# Fitting an antibody to a helix of a DUF1659 protein

How can an antibody grip a helix on which a charged lysine sits among oily side chains and small polar ones? Covering the oily surface releases water, which is favorable, but burying charged or polar groups is costly unless they find new partners. This is the problem posed by the target, a DUF1659 domain-containing protein from Selenomonas.

Target sequence: MPTIRSKQTTTLKITRVKGTSSTGKDTHDYVNLSVNPELEDGDVLSIGTKLSNLQQYPVDGISRIDASSLAEEH

Starting antibody Fv: VH: QVQLVQSGAEVKKPGASVKVSCKASGYTFTFYIMEWVRQAPRQGLEWMGEIILIIDFIRLNQKFKDRVTMTRDTSTSTVYMELSSLRSEDTAVYYCARKGIFGPDYYWGQGTLVTVSS VL: DIVMTQTPLSLSVTPGQPASISCRSSQSLVGFFGNSLLYWYLHKPGQPPQLLIYEGSNRYSGVPDRFSGSGSGTDFTLKISRVEAEDVGVYYCMQDLLSEATFGGGTKVEIK

The two are predicted to dock like this:
Amino acid sequence: MPTIRSKQTTTLKITRVKGTSSTGKDTHDYVNLSVNPELEDGDVLSIGTKLSNLQQYPVDGISRIDASSLAEEH
Amino acid sequence: QVQLVQSGAEVKKPGASVKVSCKASGYTFTFYIMEWVRQAPRQGLEWMGEIILIIDFIRLNQKFKDRVTMTRDTSTSTVYMELSSLRSEDTAVYYCARKGIFGPDYYWGQGTLVTVSS
Amino acid sequence: DIVMTQTPLSLSVTPGQPASISCRSSQSLVGFFGNSLLYWYLHKPGQPPQLLIYEGSNRYSGVPDRFSGSGSGTDFTLKISRVEAEDVGVYYCMQDLLSEATFGGGTKVEIK
Repeated sequence: MPTIRSKQTTTLKITRVKGTSSTGKDTHDYVNLSVNPELEDGDVLSIGTKLSNLQQYPVDGISRIDASSLAEEH
Repeated sequence: QVQLVQSGAEVKKPGASVKVSCKASGYTFTFYIMEWVRQAPRQGLEWMGEIILIIDFIRLNQKFKDRVTMTRDTSTSTVYMELSSLRSEDTAVYYCARKGIFGPDYYWGQGTLVTVSS
Repeated sequence: DIVMTQTPLSLSVTPGQPASISCRSSQSLVGFFGNSLLYWYLHKPGQPPQLLIYEGSNRYSGVPDRFSGSGSGTDFTLKISRVEAEDVGVYYCMQDLLSEATFGGGTKVEIK
């Protein structure tokens, strides 16, 4: 039975620097946004860059996270 | 070919609302930003807000946030700008413009004159 | 919000002479990749606005090379090396950073 992949989702994740810990390391939070899974990485980066420019915290990175379900075809 | 076609001119009384449409064609509607800019007689350009269509995100000029609503209809590739509680100083030409998310890809509608008079 | 101050209010220029327009922002316009989110538009009577310069210094497609943008951070300049009759109109700077975009007040350019 072939394995199938379904229910694909894509998350644009923006990592922001929110402050500094007591040990001097940067602390972070994340902005997560669902985007169309058919977007190319360049488009995801462009969207993340636009959003980064619309807020005041330093941005450490822009990431793409893809997730899907796996099953057997019957 | 990219086209933005706006609804026709409107005459309104103070206190009314106006809803201007901007129908897009010739490109993938949801991949872009649609913004609204107005110009009152003898005044400069004024940014009203935008919809970042690809993520359905609305960004508004704070001056208008309680009076302006921006919406979209993906099935007709149309964006709408509704301005409520109209005043005489809202008399202006209202433009929609398509722009790329980050790049310089810029196209304008023909403009819609809205006249507010008692 | 970011305040954009544009000078002068108007220019009256002999054809073939240079023109210079200044735009100052109340805070830095430097974005995520270090580019300045500053744009120059020309609004001619009876036409929609048209983009001339994007991100401080880049000419938009089809814009003549007599137009140039310079500056960074908070101080920006648009120059027209030789003003022509077709350049008449109102020039605007615009910033596209943070919560809302803003236009400068405009500079009207006329031919003497």

Numbering runs sequentially along each chain rather than following an antibody scheme. All structures and binding effects here are computed by a prediction model, and none is measured at the bench. Each design modifies the parent sequence, meaning the best one so far.

## Light-chain p.Gly31His

Problem: What happens when this CDR-L1 glycine gains an imidazole ring?

Solution: The edit is predicted to weaken binding. The glycine only grazes target Asn53, and with histidine the antibody cannot be placed reliably. The loop may need glycine's small size or backbone freedom.

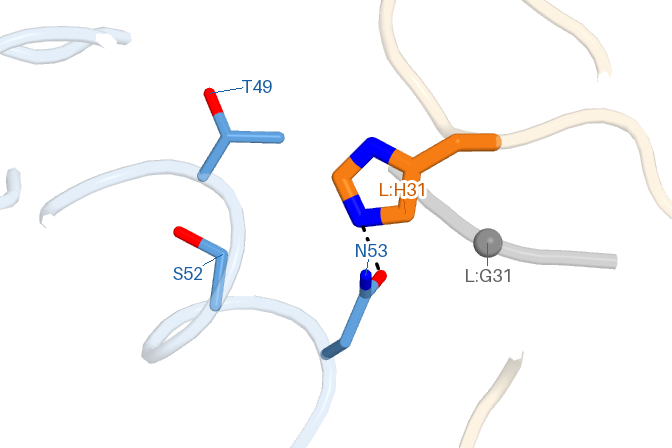
Light-chain p.Gly31His beside target Thr49, Ser52 and Asn53, with the old residue gray, the new orange and the target blue. Each close-up shows one of several predicted models, with close polar atoms joined by dashes; some don't hold up in repeat predictions, and the text doesn't count them.

## Light-chain p.Asp96Gln

Problem: How does a neutral amide compare with an acid in CDR-L3?

Solution: Glutamine is predicted to weaken binding greatly. Aspartate forms a salt bridge with target Lys50, while the variant has no dependable binding geometry. Glutamine can hydrogen-bond but cannot balance the lysine's charge, which probably explains the loss.

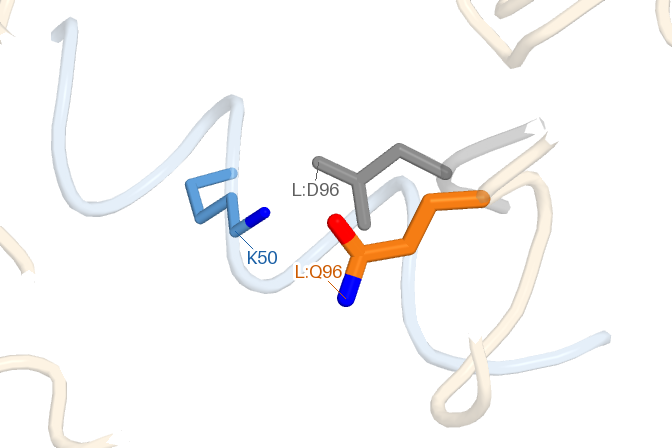
Light-chain p.Asp96Gln, overlaid on the earlier pose, with target Lys50.

## Light-chain p.Phe33Leu

Problem: What follows when a CDR-L1 ring becomes a smaller, branched side chain?

Solution: Leucine is predicted to strengthen binding and enters the parent sequence. Both residues rest against target Thr49, but heavy-chain Ile33 now also meets target Lys50. Less bulk may let the antibody settle more closely around the helix.

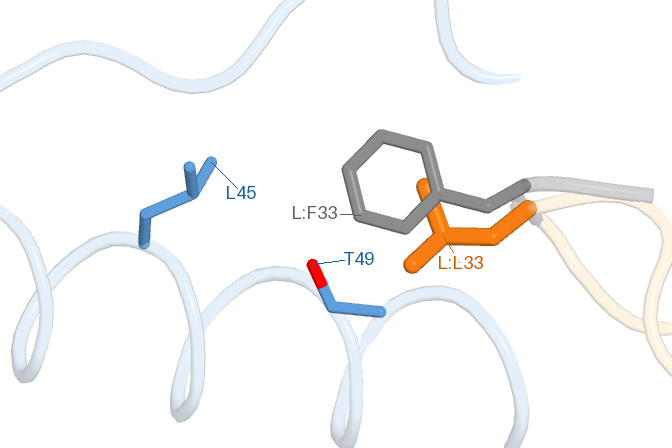
Light-chain p.Phe33Leu with target Leu45 and Thr49.

## Heavy-chain p.Ile52Arg/p.Ile54Met

Problem: How does CDR-H2 respond to a positive charge and a flexible thioether?

Solution: The pair is predicted to weaken binding sharply. In the parent sequence, heavy-chain Ile52 lies against target Lys50, and heavy-chain Ile54 against target Leu39 and Ile47. The variant has no reliable placement. Arginine might repel the lysine, but its effect cannot be separated from methionine's.

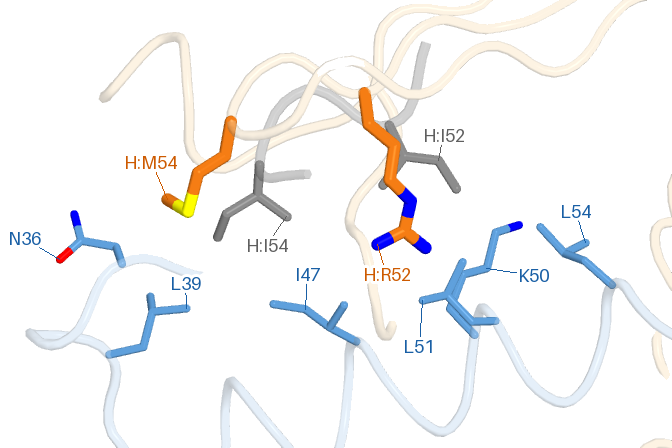
Heavy-chain p.Ile52Arg/p.Ile54Met, overlaid on the earlier pose, near target Leu39, Ile47 and Lys50.

## Heavy-chain p.Ile52Pro/p.Ile54Met

Problem: What if proline accompanies the same methionine?

Solution: Binding is again predicted to weaken greatly, and the bound arrangement is uncertain. Proline is uncharged, so repulsion cannot explain both designs. Both may disrupt the isoleucines' fit against target Leu39, Ile47 and Lys50, and the shared methionine could be responsible.

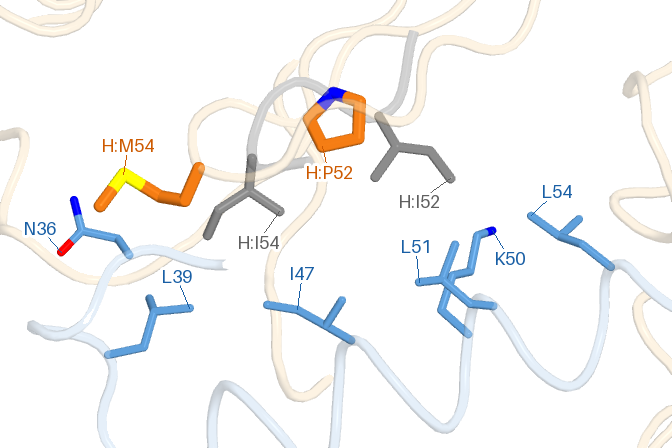
Heavy-chain p.Ile52Pro/p.Ile54Met near target Leu39, Ile47 and Lys50.

## Heavy-chain p.Phe57Ala/light-chain p.Leu97Gln

Problem: What comes of removing a CDR-H2 ring while making CDR-L3 more polar?

Solution: These edits are predicted to weaken binding. Phenylalanine brushes target Leu54, whereas alanine has no lasting contact. Leucine sits against target Asn53, whereas glutamine only skims it and Leu54. Heavy-chain Ile55 also loses target Ile47. Looser packing is a plausible cause, through either edit.

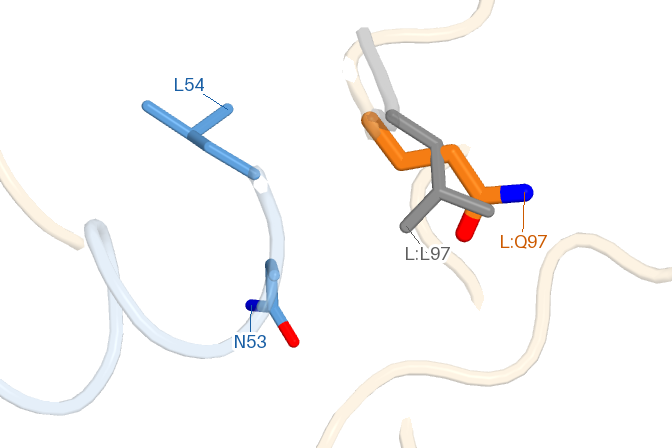
Light-chain p.Leu97Gln with target Asn53 and Leu54.

## Heavy-chain p.Ile55Leu

Problem: Does moving a side-chain branch in CDR-H2 matter?

Solution: The swap is predicted to weaken binding. Both isomers touch target Leu33, Ile47 and Leu51, so the local contacts do not explain it. Light-chain Phe32 loses contact with target Thr49, which suggests a shift in how the antibody sits.

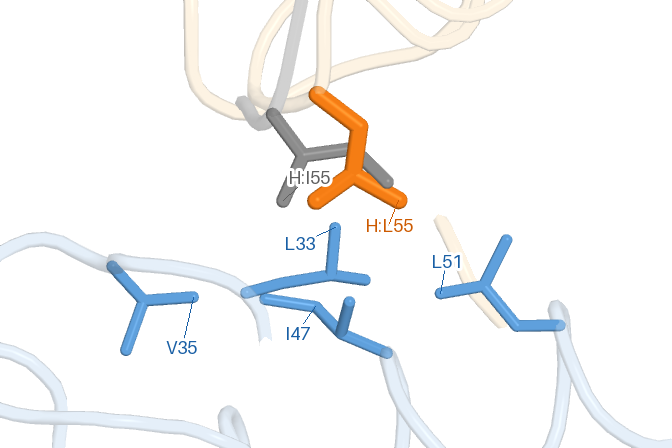
Heavy-chain p.Ile55Leu among target Leu33, Val35, Ile47 and Leu51.

## Heavy-chain p.Phe31Lys/p.Phe57Trp

Problem: What do a lysine in CDR-H1 and a larger ring in CDR-H2 do?

Solution: Together they are predicted to strengthen binding, and both are carried forward. Neither residue at heavy-chain position 31 touches the target consistently. At 57, a glancing contact with target Leu54 gives way to tryptophan packing against target Leu33 and Leu51. A broad indole suits such oily surface, but this design isolates neither edit.

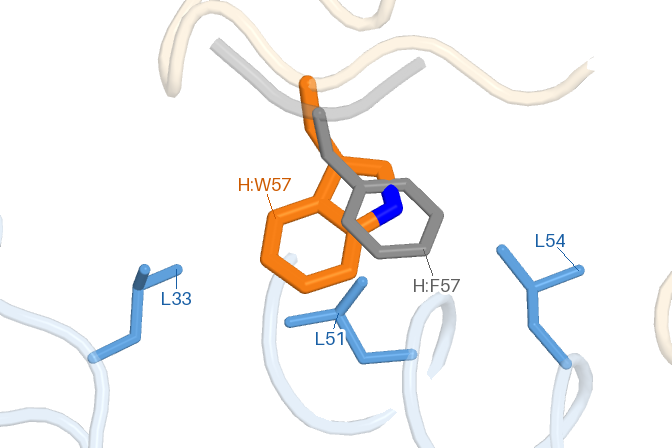
Heavy-chain p.Phe57Trp with target Leu33, Leu51 and Leu54.

## Heavy-chain p.Trp57Phe

Problem: What if phenylalanine returns while heavy-chain Lys31 stays?

Solution: Predicted binding is about the same, and the parent sequence keeps tryptophan. Packing against target Leu33 and Leu51 reverts to a faint touch on Leu54, so it appears dispensable. The preceding gain may therefore owe more to the lysine, although no contact explains how.

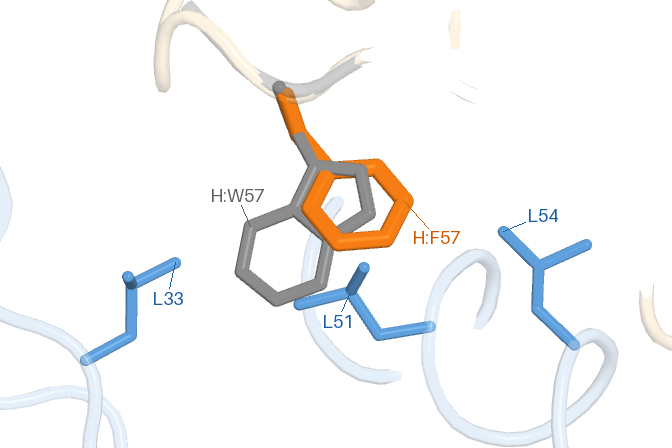
Heavy-chain p.Trp57Phe with target Leu33, Leu51 and Leu54.

## Light-chain p.Phe32His/p.Asp96Gln

Problem: How does a polar CDR-L1 ring combine with the CDR-L3 amide?

Solution: The combination is predicted to weaken binding severely, leaving no trustworthy pose. The original phenylalanine covers target Thr49, Ser52, Val59 and Ile62, and the aspartate pairs with target Lys50. Replacing that aspartate is already very costly alone, so histidine's share is unknown.

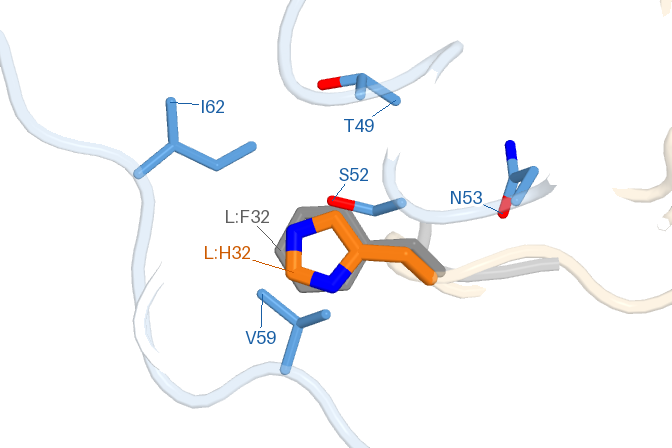
Light-chain p.Phe32His with target Thr49, Ser52, Asn53, Val59 and Ile62.

## Light-chain p.Phe32Thr/p.Leu98Gln

Problem: What happens when hydrophobic residues in CDR-L1 and CDR-L3 both turn polar?

Solution: Binding is predicted to weaken greatly. Both positions keep their backbone hydrogen bonds to target Asn53. Threonine still touches target Ser52 and Val59, and adds a hydrogen bond to the Ser52 backbone, but loses Thr49 and Ile62. Glutamine gives up leucine's contacts with target Gln55 and Gln56, and heavy-chain Ile33 leaves target Lys50. The added bond apparently cannot repay the lost packing.

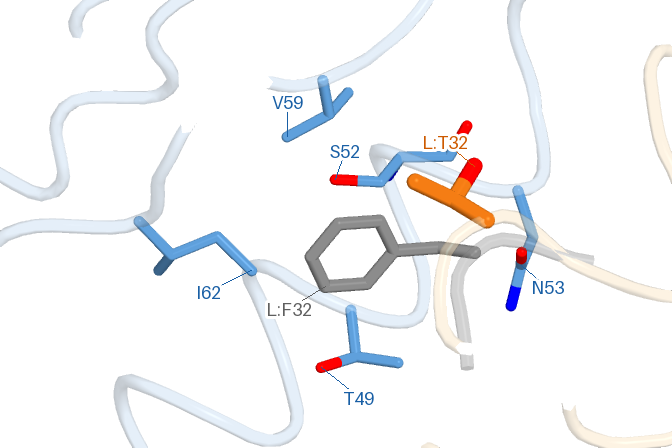
Light-chain p.Phe32Thr with target Thr49, Ser52, Asn53, Val59 and Ile62.

## Heavy-chain p.Phe102Leu/light-chain p.Glu100Ser

Problem: What results from a smaller CDR-H3 hydrophobe and removal of a CDR-L3 acid?

Solution: This design is predicted to strengthen binding and becomes the parent sequence. Phenylalanine contacts target Asp43 and Ser46, while leucine lies along Ser46, Thr49 and Lys50. Heavy-chain Ile101 meanwhile loses target Ile47. Leucine may fit the helix better, but the light-chain edit could also contribute, even though neither glutamate nor serine holds a target contact.

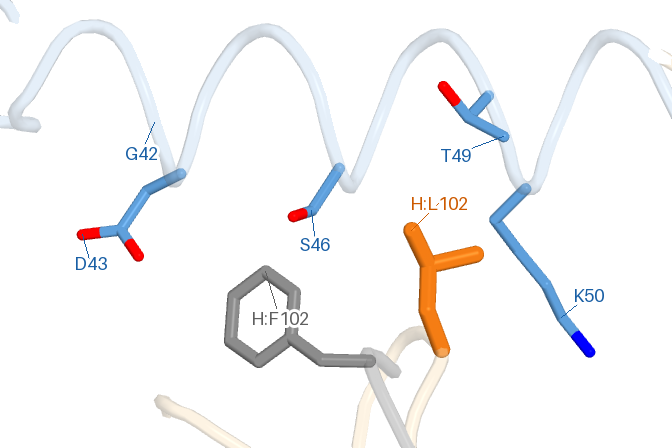
Heavy-chain p.Phe102Leu near target Asp43, Ser46, Thr49 and Lys50.

## Heavy-chain p.Ile52Trp/p.Ile101Gln

Problem: How do an indole in CDR-H2 and an amide in CDR-H3 fare?

Solution: They are predicted to weaken binding substantially. Both isoleucines flank target Lys50. Tryptophan extends onto target Ile47, Leu51 and Leu54 as well, while glutamine trades packing against target Ser46 and Lys50 for a backbone hydrogen bond with that lysine. Heavy-chain Glu50 loses its salt bridge to the lysine, and heavy-chain Ile55 exchanges target Leu33 and Leu51 for Val35. The new contacts seem to displace more valuable ones.

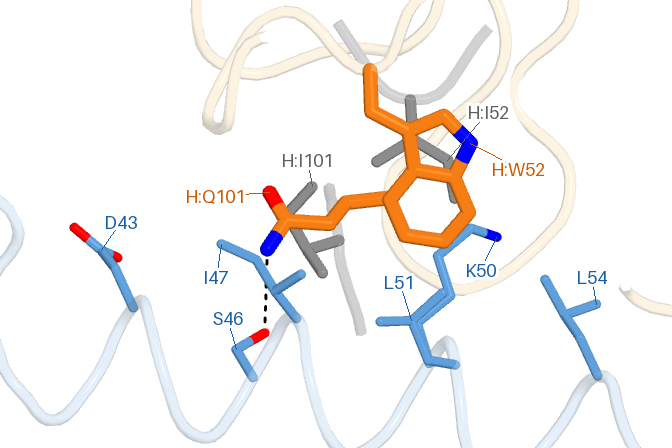
Heavy-chain p.Ile52Trp/p.Ile101Gln near target Ser46, Ile47, Lys50, Leu51 and Leu54.

## Light-chain p.Leu37Ile

Problem: Does branching matter at this CDR-L1 position?

Solution: Predicted binding is essentially unchanged, and leucine stays. It rests against target Asn53, which isoleucine scarcely reaches, so close packing here probably contributes little.

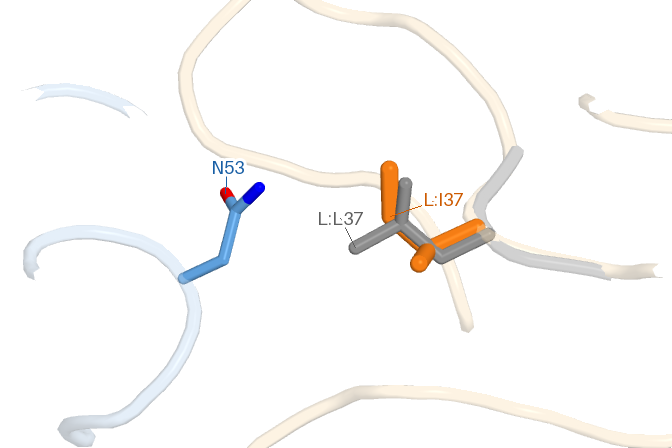
Light-chain p.Leu37Ile beside target Asn53.

## Heavy-chain p.Trp57Phe

Problem: How does the smaller CDR-H2 ring behave in the current parent sequence?

Solution: Binding is predicted to hold steady, and tryptophan is retained. This time both rings contact target Leu51, suggesting that either aromatic residue serves.

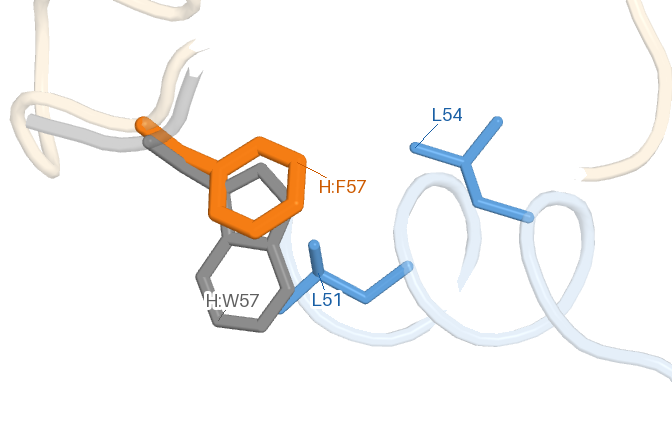
Heavy-chain p.Trp57Phe with target Leu51 and Leu54.

## Light-chain p.Phe32Tyr

Problem: What does adding a hydroxyl to this CDR-L1 ring do?

Solution: It leaves predicted binding about level and is not adopted. Tyrosine preserves the packing against target Thr49, Ser52, Val59 and Ile62, along with the backbone hydrogen bond to Asn53. The shared ring seems to be what counts.

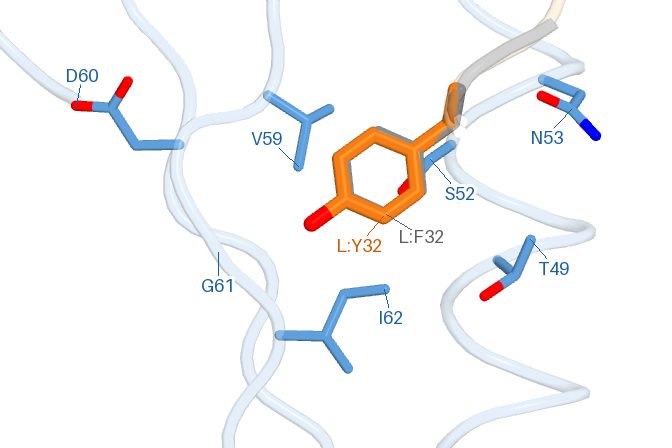
Light-chain p.Phe32Tyr near target Thr49, Ser52, Asn53, Val59 and Ile62.

## Heavy-chain p.Gly103Ser/light-chain p.Leu98Tyr

Problem: What follows from enlarging a residue in each CDR3 loop?

Solution: No clear change in binding is predicted, so the parent sequence stands. Heavy-chain position 103 makes no persistent target contact either way. Tyrosine, like leucine, lies against target Gln55 and Gln56 and keeps the backbone-to-backbone hydrogen bond with Asn53, which may explain the tolerance.

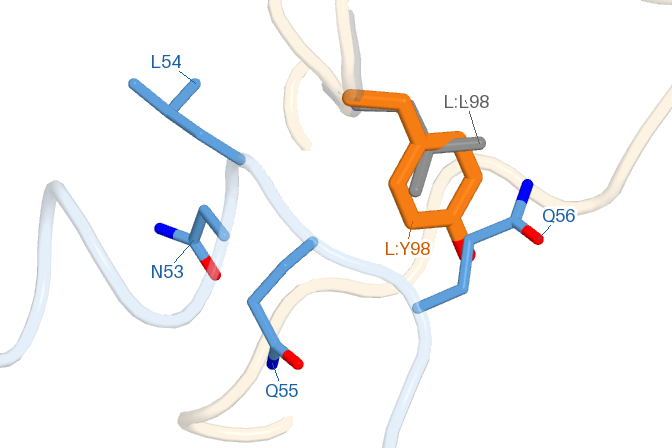
Light-chain p.Leu98Tyr with target Asn53, Leu54, Gln55 and Gln56.

## Heavy-chain p.Arg59Gly/p.Leu102Val

Problem: What if CDR-H2 loses an arginine and a CDR-H3 side chain is shortened?

Solution: The pair is predicted to weaken binding. Glycine removes a positive charge near target Lys50, but also arginine's packing against target Leu54. Valine keeps target Ser46 and Thr49 without reaching Lys50. Heavy-chain Trp57 loses target Leu51, while heavy-chain Ile101 regains target Ile47. Lost packing may outweigh any relief from repulsion.

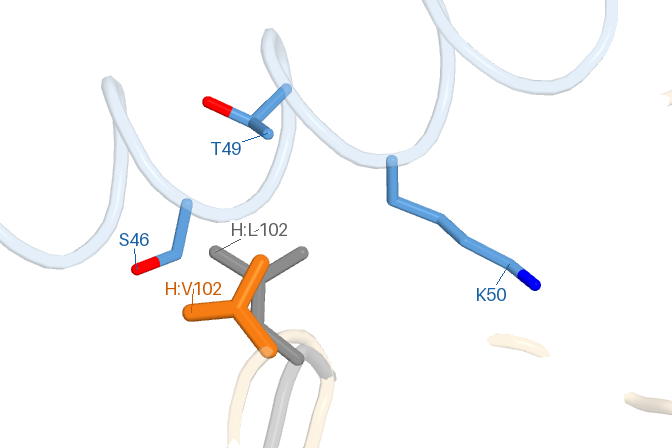
Heavy-chain p.Leu102Val with target Ser46, Thr49 and Lys50.

## What this target wants from a binder

The best design combines light-chain p.Phe33Leu/p.Glu100Ser with heavy-chain p.Phe31Lys/p.Phe57Trp/p.Phe102Leu. These edits are predicted to strengthen binding greatly over the start, and the modelled interface is moderately confident.

Final sequence: VH: QVQLVQSGAEVKKPGASVKVSCKASGYTFTKYIMEWVRQAPRQGLEWMGEIILIIDWIRLNQKFKDRVTMTRDTSTSTVYMELSSLRSEDTAVYYCARKGILGPDYYWGQGTLVTVSS VL: DIVMTQTPLSLSVTPGQPASISCRSSQSLVGFLGNSLLYWYLHKPGQPPQLLIYEGSNRYSGVPDRFSGSGSGTDFTLKISRVEAEDVGVYYCMQDLLSSATFGGGTKVEIK

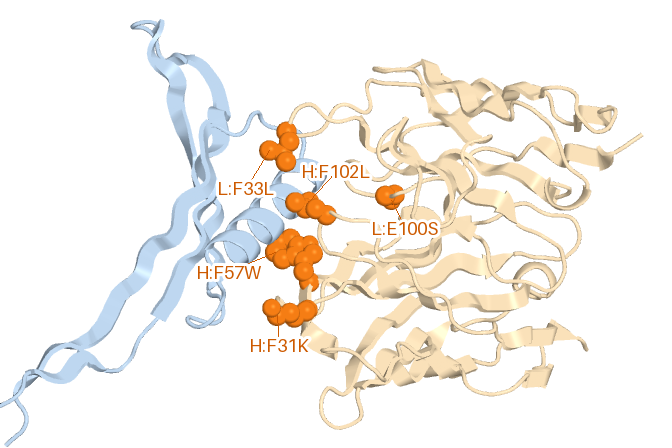
The whole final complex, with the target pale blue, the antibody pale orange and side chains that differ from the start as orange spheres.

The predictions favor surrounding target Lys50 with acids for its charged tip, at light-chain Asp96 and heavy-chain Glu50, and aliphatic residues suited to its hydrocarbon stem, at heavy-chain Ile33, Ile52, Ile101 and Leu102. Nearby, they favor heavy-chain Ile54 and Ile55 over the oily patch of target Leu33, Leu39, Ile47 and Leu51, with phenylalanine or tryptophan at heavy-chain position 57.

Among light-chain positions, they favor glycine at 31, phenylalanine or tyrosine at 32, leucine at 33 and leucine or tyrosine at 98, with backbone hydrogen bonds holding target Asn53. They disfavor losing a salt bridge to the target lysine, reshaping the CDR-H2 isoleucines, and giving up close packing for smaller or more polar side chains, even when a hydrogen bond is gained.